Client: A phenylalanine near the C terminus stands out in this site on a bacterial SnoaL-like domain-containing protein.

The target sequence is: MSRPEPLARWHAIAESRDPAGLAGLLAEDVTFRSPAVHTPQEGRDLTTAYLSAAIVVLGPTLTYVREWYDASSAVLEFRAELDGLSVHGIDMLTWGADGRLTDFTVMVRPFTGLQKLIELMAAELFGQ

The starting nanobody is: QWQLVESGGGLVQAGGSLRLSCTASGFKISRAIMGWYRQTAGNEREWVALIRSRGITVYADSVKGRFTISRDNAKNTVYLQMNSLKPEDTAVYYCTAMQQPGGGLGVDKYWGQGTPVTVSS

Computed backbone of the complex, before any changes:
Amino acid sequence: MSRPEPLARWHAIAESRDPAGLAGLLAEDVTFRSPAVHTPQEGRDLTTAYLSAAIVVLGPTLTYVREWYDASSAVLEFRAELDGLSVHGIDMLTWGADGRLTDFTVMVRPFTGLQKLIELMAAELFGQ
Amino acid sequence: QWQLVESGGGLVQAGGSLRLSCTASGFKISRAIMGWYRQTAGNEREWVALIRSRGITVYADSVKGRFTISRDNAKNTVYLQMNSLKPEDTAVYYCTAMQQPGGGLGVDKYWGQGTPVTVSS
């Protein structure tokens, strides 16, 4: 069984840790759902910014461990490590008929890993 | 209050170049995600480029290799250098800023007034 094209494109971006193809993978009206913020973030520009930051923060230690998919969606389980703290989560992807992502939802455990992720993401996105 | 003021739009022949500027007041662009959108009559706004902390830039496929977003933090100004312009680049160009309202990861989005660019054939 082979991966749907959008899922394969996401894996290539995540593995290379190069966000160059990221904007082209996203629908103009894509929604990003953060594990840290209740309000969904709307649009290709915000989603690109958040995902490109996540590639920088998580990429060095991130491995995908399991995945499930159908014709229009996927769930990818990942593990990472940030400053010695374990991060374990999922990326939930949905794409339209044109193969562009319309939803990217991230969930993360445990709480201490999520706290560290929030800290490092804020520094990467806003220079805090 | 926070403001974004664009300038540098105008009429240019195909193949030509234009440099748009966007000066922010009320916040520091170095701590924001800055970007450019464009809109043609009767259409939705189309994202063009963004620049974020650490100077990371991303471009829409339609402008890659021709447009360059940059910033000058000392002048609190973001630029869009547009080269090899085509008639289909004709649009009103809007500067945008996305910044934290209270220091969390969520952002509020702000728009400038727009600066029109016309590329004649």

How do they meet?

Consultant: All structures and binding outcomes here are computed rather than measured. That phenylalanine, target F126, touches all three CDR loops, while target D45 meets the binder's framework and CDR3. Each trial is made from and compared with the best design so far, the reference.

Client: What about the binder substitutions I33F and L105Y? I33 in CDR1 touches target A49 and F126. L105 in CDR3 lies against target I118, M121 and A122, its backbone hydrogen-bonding to Y50.

Consultant: Predicted binding is greatly reduced, and no reliable pose emerges. Either ring may be too bulky for its space.

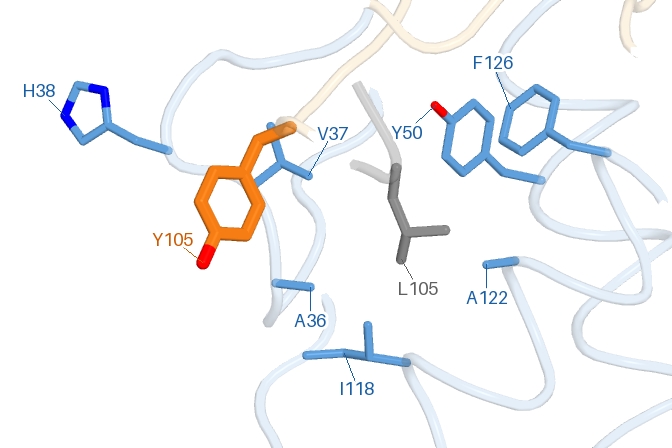
L105Y overlaid on the reference pose near target Y50, I118 and A122, with the old side chain gray, the new orange and target residues blue. These views use one predicted model apiece and draw its polar contacts as dashes; a bond that most other predictions lack is treated as absent in the text.

Client: And R31L with M98I? R31 in CDR1 grazes target F126 and Q128; M98 in CDR3 rests on target D45 and L46.

Consultant: The calculation disfavors the pair. I98 keeps target L46 but loses D45. Its branched shape may fit poorly, though R31L could also contribute.

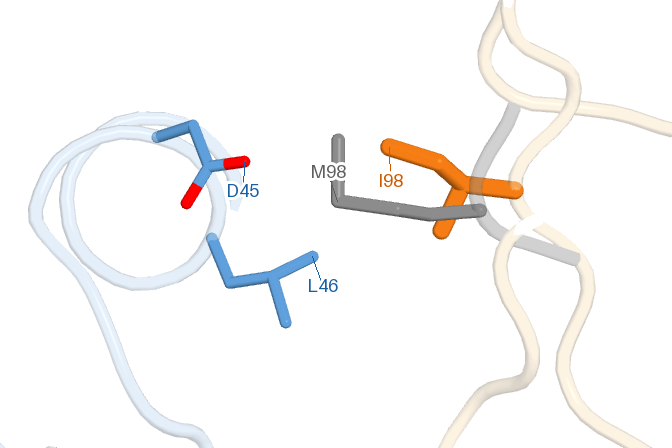
M98I beside target D45 and L46.

Client: Q100L and K109I, in CDR3? Q100 touches target F126, and K109 forms a salt bridge with target D45.

Consultant: They are strongly disfavored, leaving no dependable pose. Isoleucine cannot keep the salt bridge, a plausible cost that this trial does not isolate.

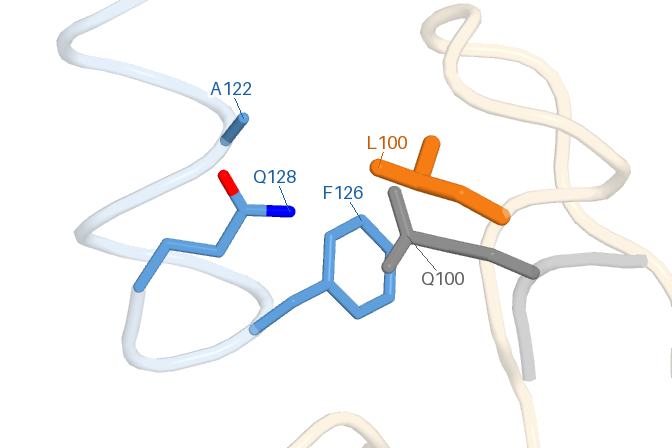
Q100L near target A122, F126 and Q128.

Client: S53G alone? This CDR2 serine sits against target F126.

Consultant: Predicted binding is essentially unchanged. G53 makes a backbone-to-backbone hydrogen bond with target L125, perhaps offset by losses elsewhere, such as binder I33's contact with target A49.

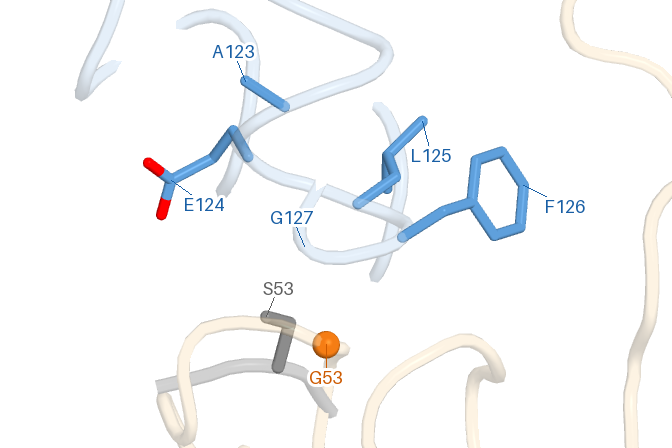
S53G alongside target E124, L125 and F126.

Client: How about R31Y with V107W? R31 only brushes the target, whereas V107 in CDR3 contacts target L46 and F126.

Consultant: Predicted binding falls sharply, and the nanobody cannot be placed with confidence. Tryptophan may overfill the valine's space, but the tyrosine's effect is unknown.

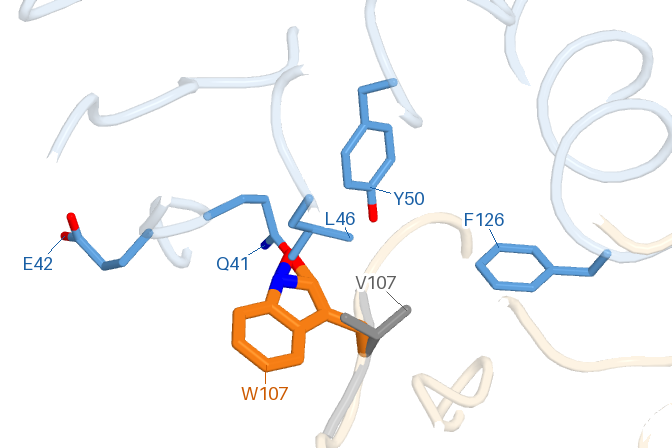
V107W among target L46, Y50 and F126.

Client: S53D with R54Y, in CDR2? S53 meets target F126, and R54 has a salt bridge to target E124.

Consultant: The calculation heavily disfavors this and gives no trustworthy pose. Adding an acid while removing a positive charge may sit badly beside that glutamate.

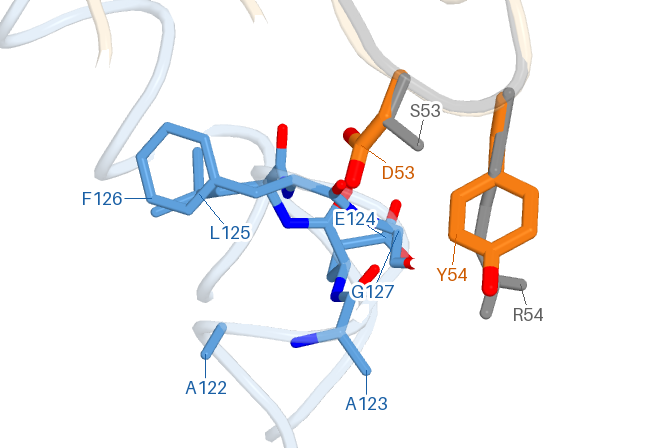
S53D and R54Y overlaid on the reference pose near target E124 and F126.

Client: S53M with V107S? Both original residues touch target F126, and V107 also reaches target L46.

Consultant: Predicted binding is much reduced, with no clear pose. Serine could remove useful nonpolar packing, or methionine could crowd the target's backbone.

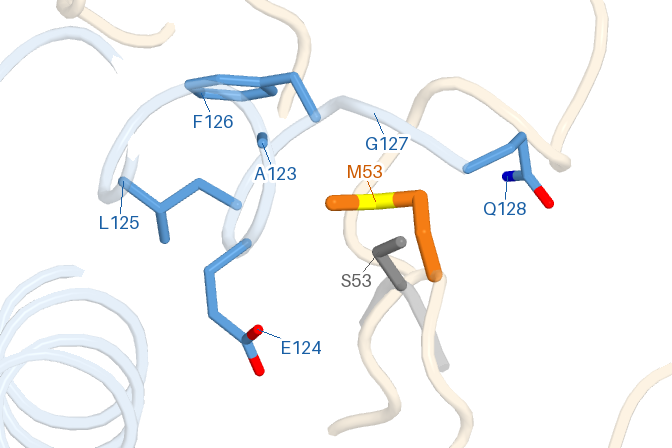
S53M near target L125, F126 and G127.

Client: What of S53G with M98F? S53 lies against target F126, and M98 against target D45 and L46.

Consultant: The pair is favored and becomes the reference. G53 bonds to the backbone of target L125, and F98 rests on target L46. Since S53G alone is neutral, phenylalanine seems to matter, possibly together with the glycine. Its flat ring may cover that leucine better than methionine or isoleucine does.

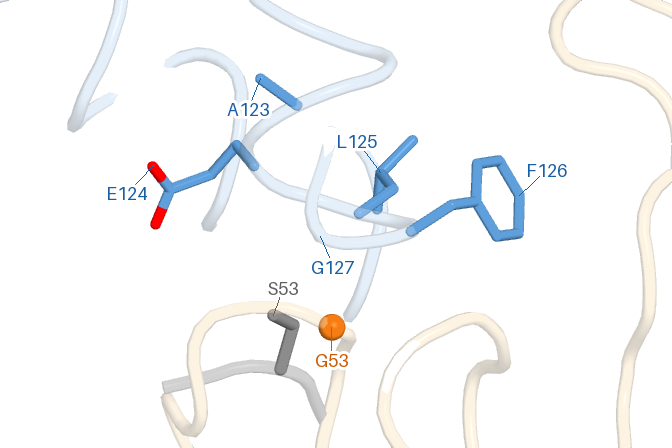
S53G beside target A123 through G127.

Client: L50H with Q100V? L50 in CDR2 contacts target D45, and Q100 contacts target F126.

Consultant: Predicted binding drops steeply. H50 meets target T48 and A49 instead, while V100 retains F126. Burying a polar histidine may be costly, though the valine could share the blame.

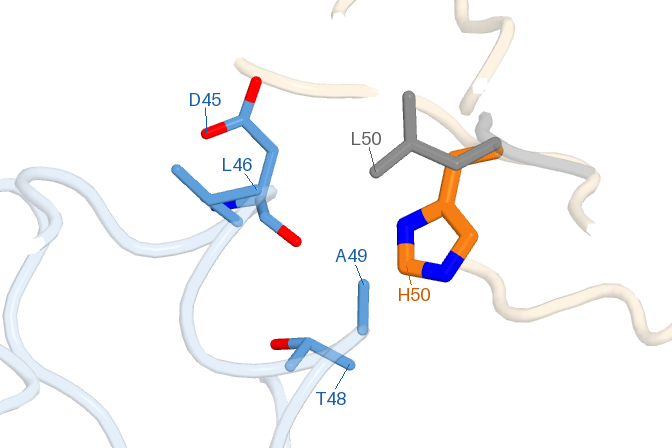
L50H near target D45, T48 and A49.

Client: S30T with A32Y, in CDR1? S30 skims target F126 and G127, and A32 skims target L125 and F126.

Consultant: This trial is disfavored. Both positions remain marginal, and binder R54 loses a backbone hydrogen bond to target E124. Added bulk may nudge the neighboring loop.

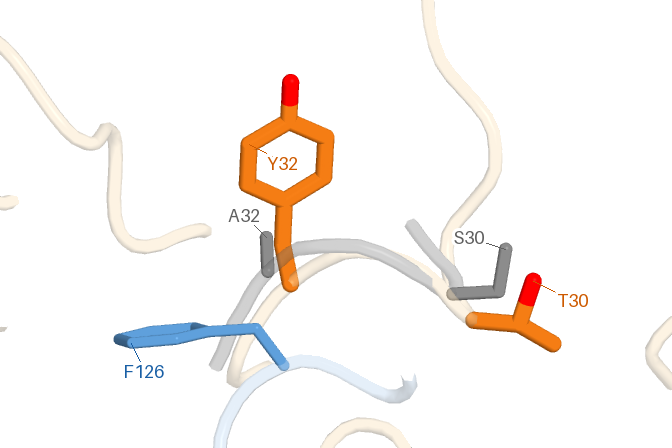
S30T and A32Y with target F126.

Client: I29V with G106A? I29 in CDR1 has no persistent target contact; G106 in CDR3 lightly touches target V37, Q41 and Y50.

Consultant: Predicted binding is improved, and both substitutions carry forward. A106 settles against target V37, while V29 still makes no lasting contact. The added methyl may help, but neither substitution is tested alone.

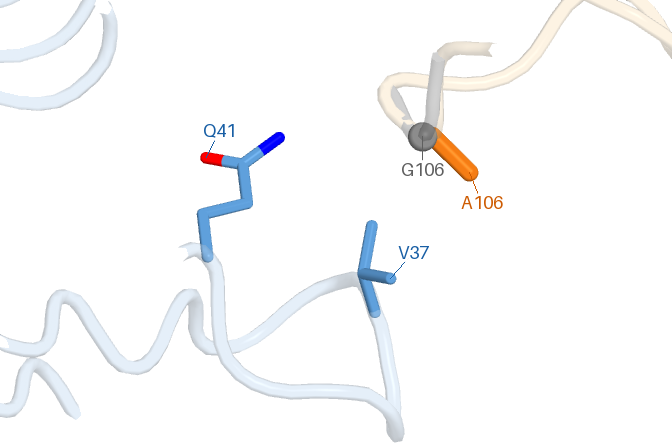
G106A near target V37 and Q41.

Client: R31Q with Q100A? R31 grazes target F126 and Q128, while Q100 now touches the former and hydrogen-bonds to the latter.

Consultant: The calculation finds little difference, so the reference stays. Q31 brushes target F126, and A100 still contacts it. The lost hydrogen bond appears dispensable.

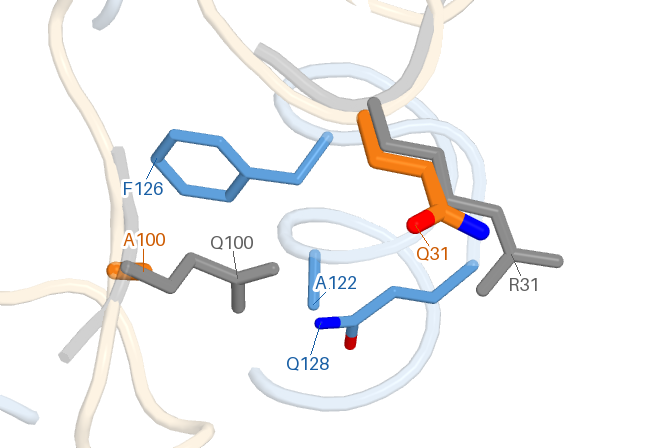
Q100A and R31Q around target F126 and Q128.

Client: R52T? This CDR2 arginine contacts target A49, S52, A53 and L125, with a hydrogen bond to S52 and a salt bridge to E124.

Consultant: The calculation favors it, making it the new reference. T52 hydrogen-bonds to the backbone of target E124 and touches L125. Binder I56 gains target S52 and A53, and binder L50 gains target L46. The shorter side chain probably lets its neighbors close onto the helix.

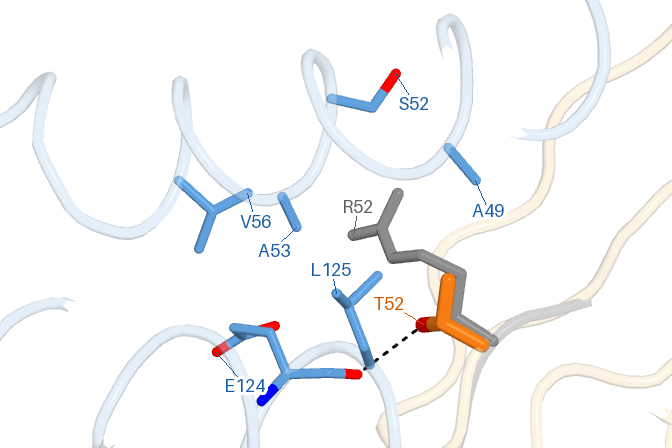
R52T among target S52, A53, E124 and L125.

Client: G53R with Q100F? G53 has its backbone bond to target L125, and Q100 meets target F126 and Q128.

Consultant: Predicted binding is greatly reduced. R53 forms a salt bridge with target E124, and F100 reaches target Y50, L125 and F126. However, the pose shifts, and binder I33 and W47 lose contacts. The larger residues may fit only by displacing the existing interface.

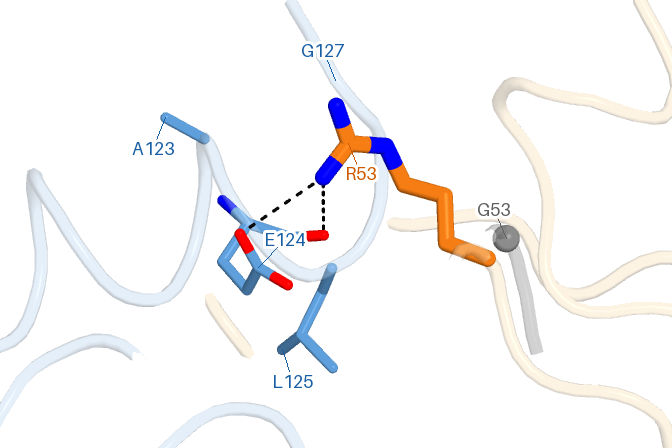
G53R near target E124 and G127, with the old binder overlaid on the new pose.

Client: G53T with A106V? G53 bonds to target L125, and A106 now only grazes target V37.

Consultant: These are disfavored by the calculation. T53 hydrogen-bonds along the target backbone from A123 to G127, and V106 meets target T39. Yet binder R54 loses its salt bridge, and binder W47 and L105 lose target R44 and M121, respectively. Either branched residue may strain the surrounding fit.

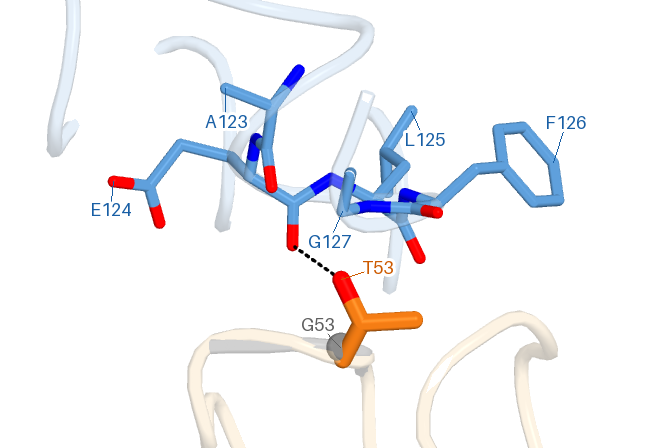
G53T alongside target A123 through G127.

Client: G104I? This CDR3 glycine just reaches target I118 and F126.

Consultant: Predicted binding stays level, and glycine is kept. I104 leans on target V37, a contact that apparently adds little.

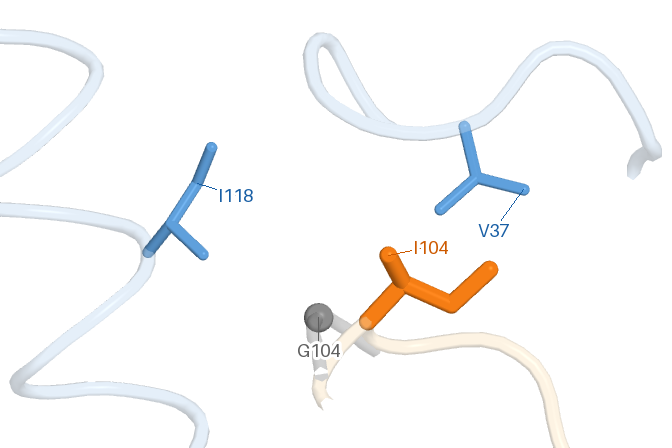
G104I near target V37 and I118.

Client: R54G? The arginine touches target A123 and E124, making both a salt bridge and a backbone hydrogen bond with E124.

Consultant: It is neither favored nor disfavored, so arginine stays. G54 keeps the backbone bond, suggesting the side chain is optional here.

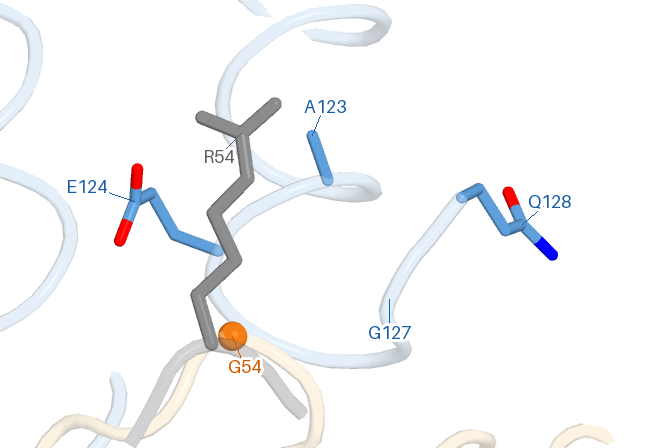
R54G beside target A123 and E124.

Client: S30T alone? S30 skims target F126 and G127.

Consultant: Predicted binding is about the same, as are those light contacts, and serine stays. This points to A32Y as the likelier liability in the earlier pair, although the reference has since changed.

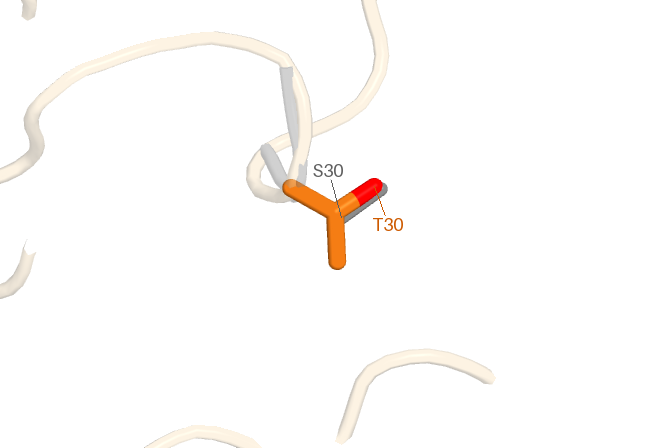
S30T, with no target residue close enough to show.

Client: Which design comes out best overall?

Consultant: The one carrying I29V, R52T, S53G, M98F and G106A. Its predicted binding is greatly improved over the start, and its interface is modelled with confidence.

Its sequence is: QWQLVESGGGLVQAGGSLRLSCTASGFKVSRAIMGWYRQTAGNEREWVALITGRGITVYADSVKGRFTISRDNAKNTVYLQMNSLKPEDTAVYYCTAFQQPGGGLAVDKYWGQGTPVTVSS

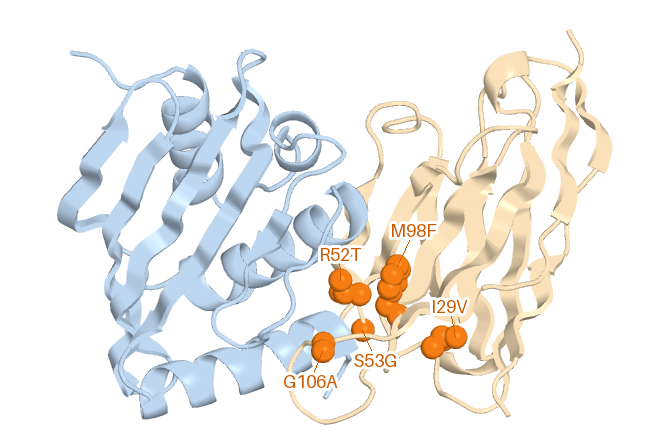
The whole final complex, with the target pale blue, the binder pale orange and side chains differing from the start as orange spheres.

Client: So what does this target want from a binder?

Consultant: The predictions favor a compact CDR2, with threonine at 52 and glycine at 53 bonding to the backbone of target E124 and L125. Nonpolar binder residues supply the packing: I33 and V107 on target F126, F98 and L50 on target L46, I56 on target S52 and A53, and L105 on target M121 and A122. In the binder's framework, Y37 hydrogen-bonds to target D45 and W47 lies against it, though neither is varied. Alanine at binder 106 is favored together with valine at 29.

The calculations argue against extra bulk at binder 32, 33, 53, 105 and 107, polar residues at 50 and 107, and losing the charge at 109, although all of this rests on paired substitutions. They seem to prefer a close overall fit to additional salt bridges or hydrogen bonds.